The starting design is a nanobody that finds no well-defined position on its target, a BON domain protein from Symmachiella. Every structure and binding effect here comes from prediction rather than measurement.

Target: MPGLVREDRKRNRLNSRDAEIEESVLENLRATSISFGESIACQCQDGRLVLTGTLPSYYHKQLAQEIAGQVEGVRVVINQIQVDFAKSSRPR

Starting design: QVQLVESGGGLVQAGGSLRLSCAASGSISSFIFVGWYRQAPGKQRELVAAIFRSGRTLYADSVKGRFTLSRDNAKNTVYLQMNSLKPEDTAVYYCNVLRGKGYWGQGTQVTVSS

Numbering runs sequentially along each chain, and residues are the nanobody's unless assigned to the target. Each mutant is made from and compared with the template, the best design so far.

Problem: How does a mutant with glutamine in place of Ile32 and serine in place of Phe33 (CDR1), plus glutamate in place of Gly102 (CDR3), compare with the template?

Solution: Its predicted affinity falls short. Neither design docks reliably, so contacts cannot say why.

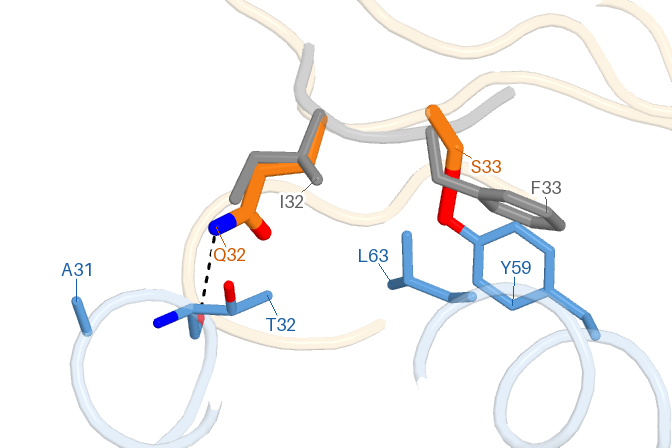
Gln32 and Ser33 with target Ala31, Thr32, Tyr59 and Leu63, the old binder overlaid on the new pose (old side chains gray, new orange, target blue). These views use one predicted model apiece and draw its polar contacts as dashes; only those that persist from model to model count as bonds in the text.

Problem: Does tryptophan in place of Phe33, with alanine in place of CDR3's Gly100, damage the interface?

Solution: Yes, predicted binding suffers. Both substitutions add bulk, but the pose remains uncertain.

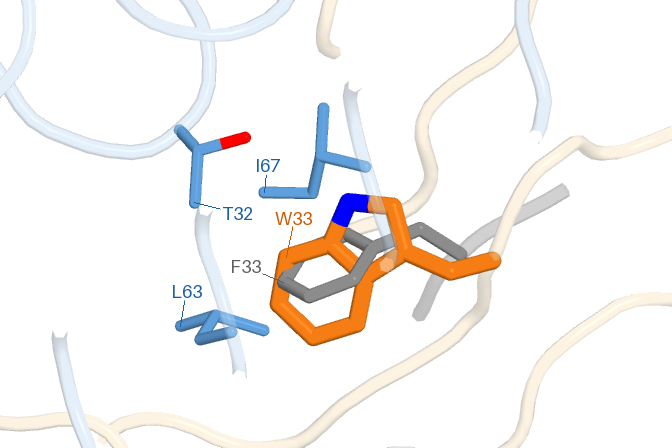
Tryptophan in place of Phe33, with target Thr32, Leu63 and Ile67.

Problem: Does arginine in place of Phe33, with glycines in place of CDR2's Arg56 and Tyr59, weaken binding?

Solution: Yes, it is predicted to be weaker, again without a dependable pose to explain it.

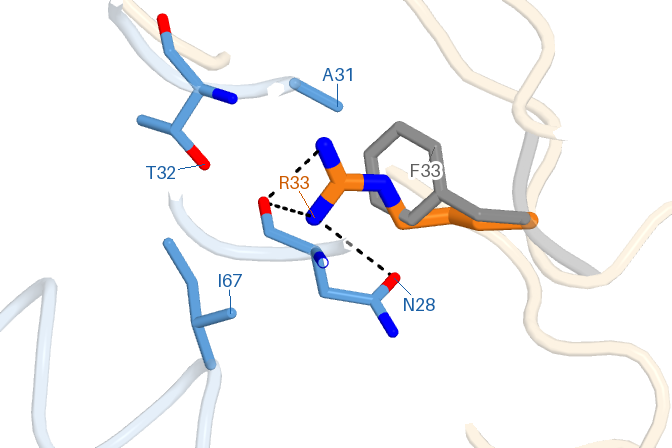
Arginine in place of Phe33, overlaid, with target Asn28, Ala31, Thr32 and Ile67.

Problem: What is the effect of tryptophan in place of Phe33, with proline in place of Ala50 and tyrosine in place of Phe52 in CDR2?

Solution: Affinity-reducing, as modelled. The pose stays unresolved, though proline may strain the backbone.

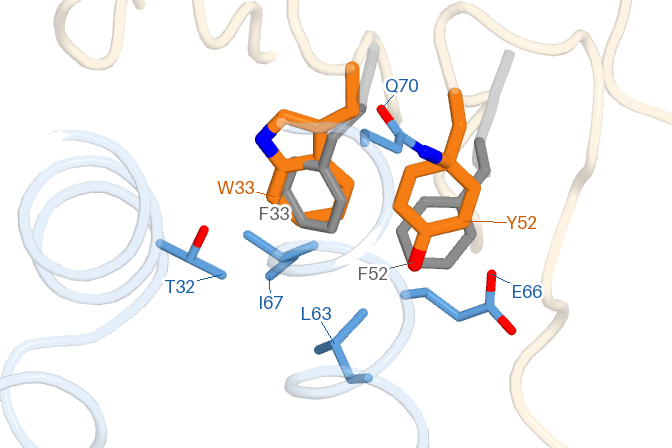
Tyr52 and Trp33 with target Thr32, Leu63, Glu66, Ile67 and Gln70.

Problem: How does asparagine in place of Leu58, with tryptophan in place of Tyr59, both in CDR2, compare?

Solution: It trails the template in predicted affinity, and no trustworthy contacts emerge.

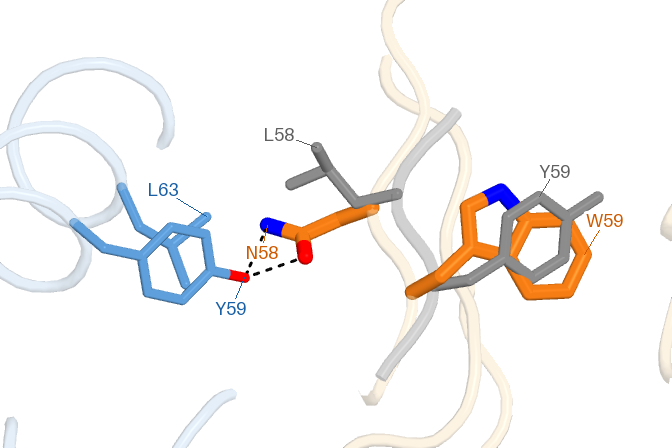
Asn58 and Trp59, overlaid, with target Tyr59 and Leu63.

Problem: Is the interface harmed by asparagine in place of Ala50 and lysines in place of Arg56 and CDR3's Leu98?

Solution: Yes, computed binding declines. This more polar mutant also fails to settle on the target.

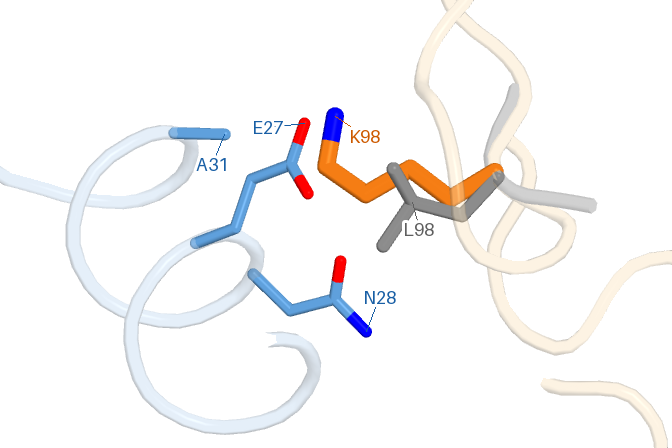
Lysine in place of Leu98, overlaid, with target Glu27, Asn28 and Ala31.

Problem: Does glutamine in place of Tyr59, with serine in place of Asn96 and arginine in place of Lys101 in CDR3, weaken binding?

Solution: No, predicted binding strengthens, and this mutant becomes the template. A defined pose appears, yet Gln59 only brushes the target's Tyr59, and Ser96 and Arg101 make no lasting contact. The benefit may be indirect, through loop shape, and no single substitution can be credited.

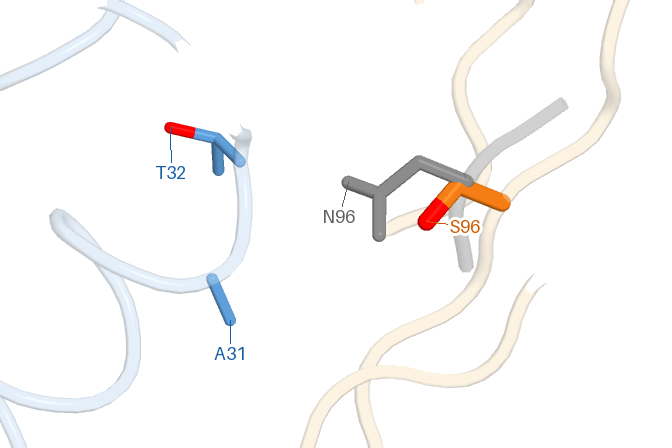
Serine in place of Asn96, with target Ala31 and Thr32.

Problem: Arg56 forms a salt bridge with target Glu66, Leu58 rests on target Gln62 and Leu63, and Gln59 grazes target Tyr59. What is the effect of asparagine, phenylalanine and tyrosine in their respective places?

Solution: Predicted affinity drops, and the pose becomes uncertain. Asparagine cannot supply the charge pairing, which may contribute.

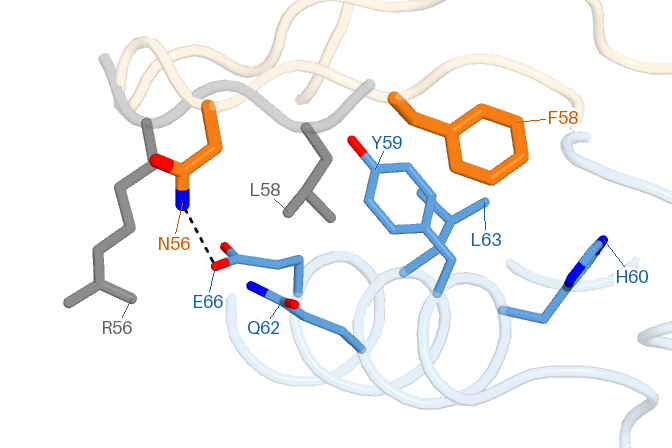
Phe58 and Asn56 with target Tyr59, His60, Gln62, Leu63 and Glu66.

Problem: Phe33 lies against target Thr32, while Arg101 has no stable partner. How does methionine in place of Phe33, with lysine in place of Arg101, compare?

Solution: It far outperforms the template in predicted affinity and replaces it. Met33 packs against target Ile67, and Lys101 skims target Ala31. Ile32 and Leu98 now also reach that isoleucine, and Gly100 gains a backbone hydrogen bond to target Asn28. Flexible methionine may let a hydrophobic cluster close around the target's helix, though its effect is not isolated.

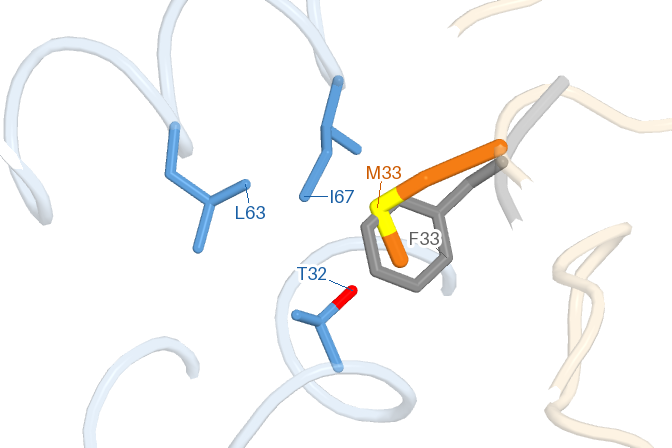
Methionine in place of Phe33, with target Thr32, Leu63 and Ile67.

Problem: Phe52 covers target Leu63, Glu66 and Ile67, and CDR2's Ser54 grazes target Gln70. Does valine in place of Phe52, with threonine in place of Ser54, damage the interface?

Solution: Yes, predicted binding suffers greatly. Val52 only brushes target Glu66 and Gln70, while Thr54 keeps serine's faint contact. Met33 picks up target Thr32, but Gly100 loses its hydrogen bond. Valine is probably too short to fill the ring's space.

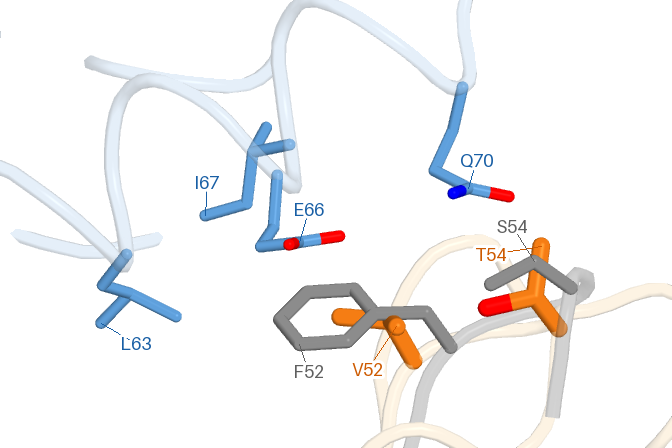
Val52 and Thr54 with target Leu63, Glu66, Ile67 and Gln70.

Problem: Ser54 and Lys101 lightly touch target Gln70 and Ala31, respectively. Does leucine in place of Ser54, with asparagine in place of Lys101, weaken binding?

Solution: No, predicted binding is about the same, and the template stays. Leu54 has no persistent contact, and Asn101 skims target Glu27 and Ala31. Both positions seem peripheral.

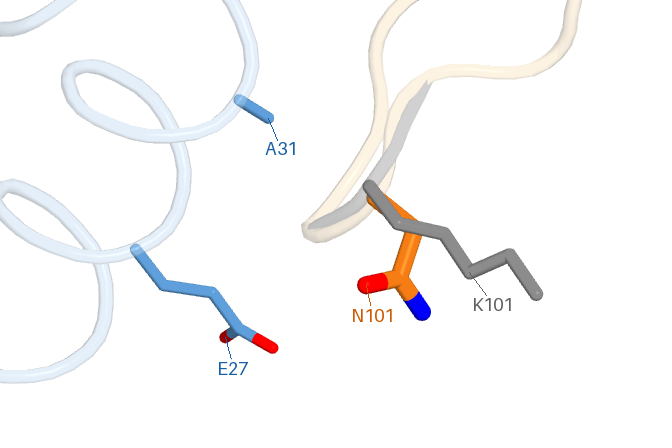
Asparagine in place of Lys101, with target Glu27 and Ala31.

Problem: Phe52 and Leu98 both press on target Ile67, and Leu98 also on target Asn28. What is the effect of proline in place of Phe52 and aspartate in place of Leu98?

Solution: Strongly affinity-reducing in the prediction, with no reliable pose left. Removing the ring and bringing a charge to a hydrophobic patch could each be costly.

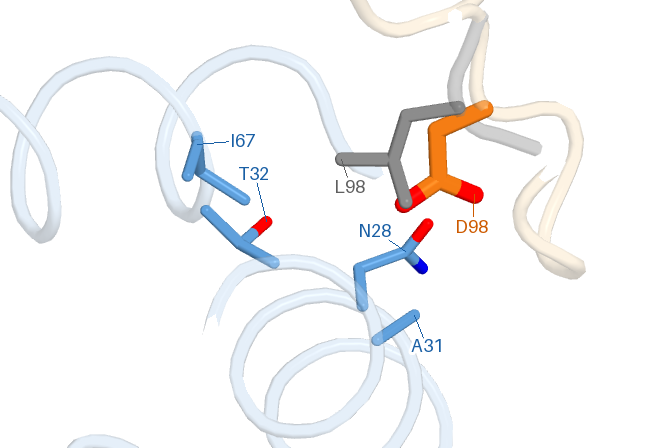
Aspartate in place of Leu98, laid onto the template's pose, with target Asn28, Ala31, Thr32 and Ile67.

Problem: Leu58 sits on target Gln62 and Leu63, and Leu98 on target Asn28 and Ile67. How does serine in place of Leu58, with tyrosine in place of Leu98, compare?

Solution: Its predicted affinity falls far short, and docking becomes unreliable. Serine may offer too little nonpolar surface, and tyrosine too much bulk.

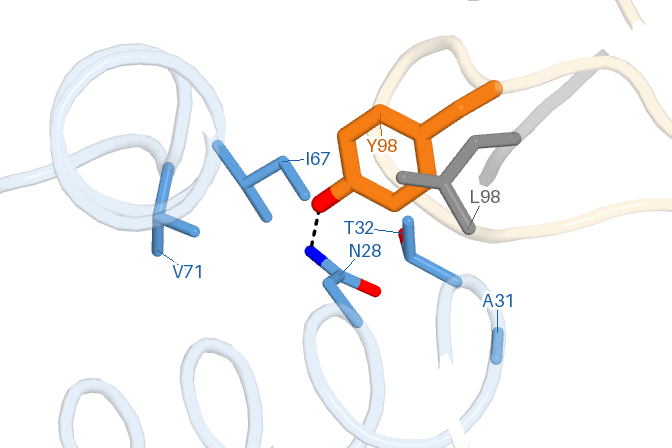
Tyrosine in place of Leu98, with target Asn28, Ala31, Thr32, Ile67 and Val71.

Problem: Phe52 and Arg56 both contact target Glu66. Does leucine in place of Phe52, with tyrosine in place of Arg56, harm the interface?

Solution: Yes, severely, by prediction. Leu52 keeps target Glu66 and Ile67 but misses target Leu63. Tyr56 lies against target Gln62 and Glu66 without a salt bridge. Met33 loses target Ile67, and framework Leu47 loses target Tyr59 and Leu63, suggesting that the interface loosens broadly.

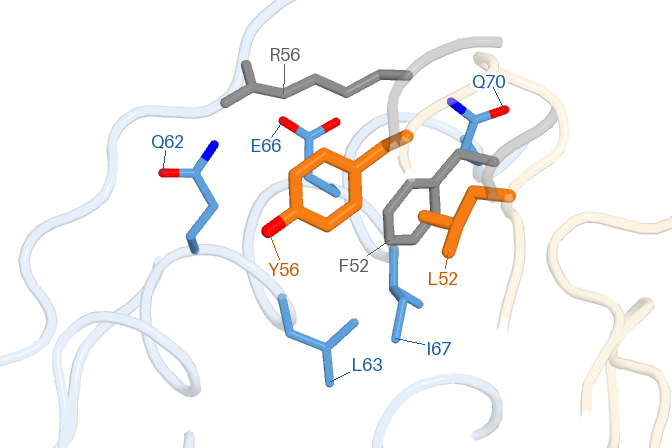
Leu52 and Tyr56 with target Gln62, Leu63, Glu66, Ile67 and Gln70.

Problem: Ile32 nestles against target Asn28, Ile67, Gln70 and Val71, Leu58 meets target Gln62 and Leu63, and Gln59 grazes target Tyr59. Do leucine, methionine and tyrosine in their respective places weaken binding?

Solution: Yes, modelled binding is weaker. Leu32 loses only target Ile67, Met58 adds target Tyr59, and the nanobody's Tyr59 stays marginal. Isoleucine's branching may suit the site better, although the other substitutions could contribute.

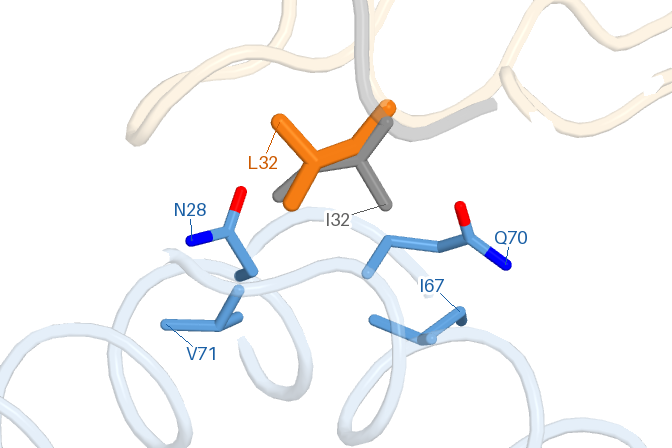
Leucine in place of Ile32, with target Asn28, Ile67, Gln70 and Val71.

Problem: Leu98 contacts target Asn28 and Ile67, and Lys101 skims target Ala31. What is the effect of phenylalanine in place of Leu98 and histidine in place of Lys101?

Solution: Sharply affinity-reducing, as computed. Phe98 lies on target Ala31 and Thr32 instead, and His101 has no lasting partner. Met33 gains target Thr32, while Ile32 loses target Ile67. The ring probably fits leucine's niche poorly and disturbs the cluster.

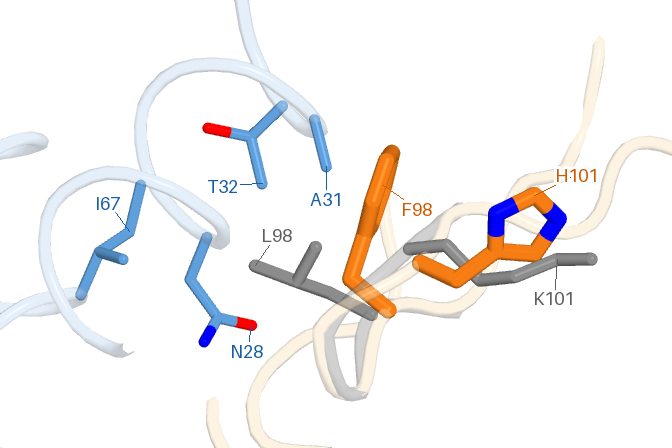
Phe98 and His101 with target Asn28, Ala31, Thr32 and Ile67.

Problem: Ser54 brushes target Gln70, and Leu98 leans on target Asn28 and Ile67. How does arginine in place of Ser54, with serine in place of Leu98, compare?

Solution: It falls short in predicted affinity. Arg54 packs against target Gln70 and hydrogen-bonds to the backbone of target Gly69, and both it and Arg53 gain backbone hydrogen bonds with that glutamine. Ser98 merely grazes target Asn28 and Ala31. The polar gains apparently cannot repay the lost hydrophobic packing.

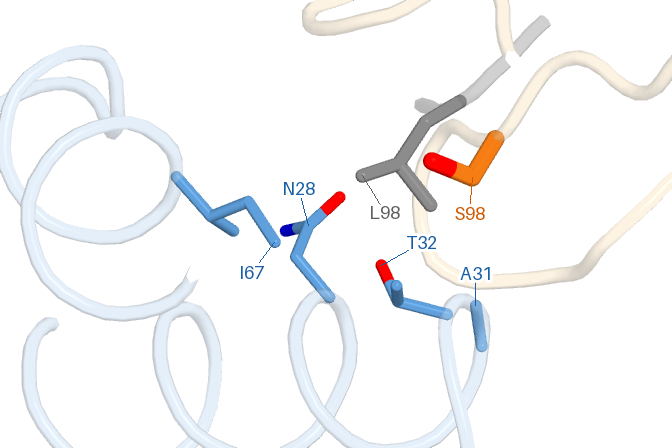
Serine in place of Leu98, with target Asn28, Ala31, Thr32 and Ile67.

Problem: Phe52 spans target Leu63, Glu66 and Ile67, with Ser54 near target Gln70. Does tryptophan in place of Phe52, with threonine in place of Ser54, damage the interface?

Solution: Yes, predicted binding suffers heavily, and no clear pose remains. Since position 54 appears to tolerate leucine, the oversized ring is the likelier cause.

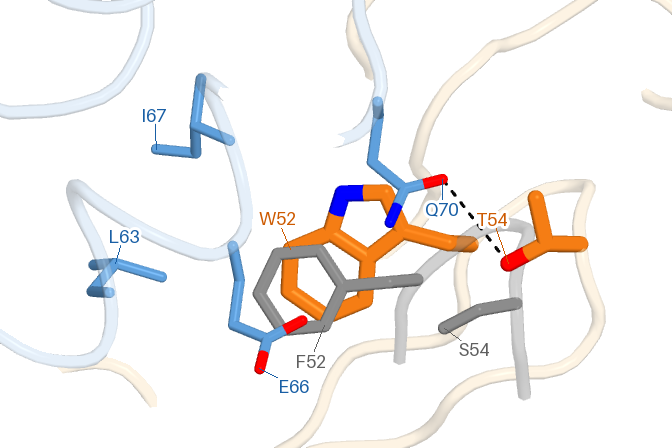
Trp52 and Thr54 with target Leu63, Glu66, Ile67 and Gln70.

The best design carries methionine in place of Phe33, glutamine in place of Tyr59 and serine in place of Asn96, with Lys101 restored. It has a well-defined modelled interface and is predicted to bind far better than the start.

Final design: QVQLVESGGGLVQAGGSLRLSCAASGSISSFIMVGWYRQAPGKQRELVAAIFRSGRTLQADSVKGRFTLSRDNAKNTVYLQMNSLKPEDTAVYYCSVLRGKGYWGQGTQVTVSS

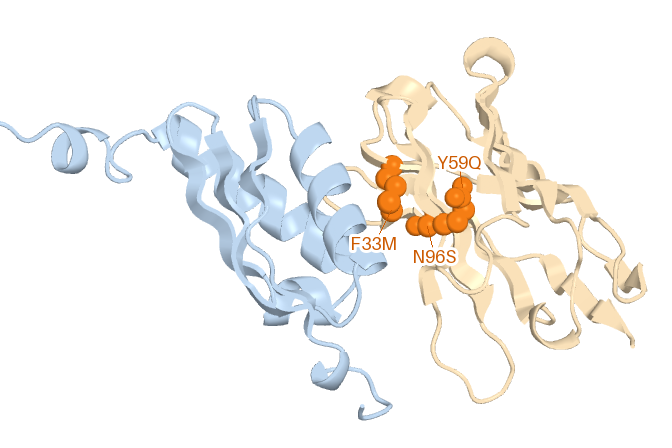
The final complex, target pale blue and nanobody pale orange, with side chains that differ from the start as orange spheres.

The predictions favor a closely fitted hydrophobic cluster around the target's helical Ile67, made of branched Ile32, flexible Met33, aromatic Phe52 and aliphatic Leu98. Beside it, they favor Leu58 on target Gln62 and Leu63, and positively charged Arg56 paired with target Glu66. Hydrogen bonds involving backbone atoms link Gly100 to target Asn28, Arg53 to target Gln70, and framework Tyr37 and Leu47 to target Thr32 and Tyr59, respectively, while Ala60 also packs against that target tyrosine.

Positions 54 and 101 appear to allow some variety. Although substitutions always come in combination here, the predictions argue against shrinking or enlarging Phe52, putting aromatic or polar side chains at 98, giving up Arg56, or trading packing on target Ile67 for hydrogen bonds at the rim.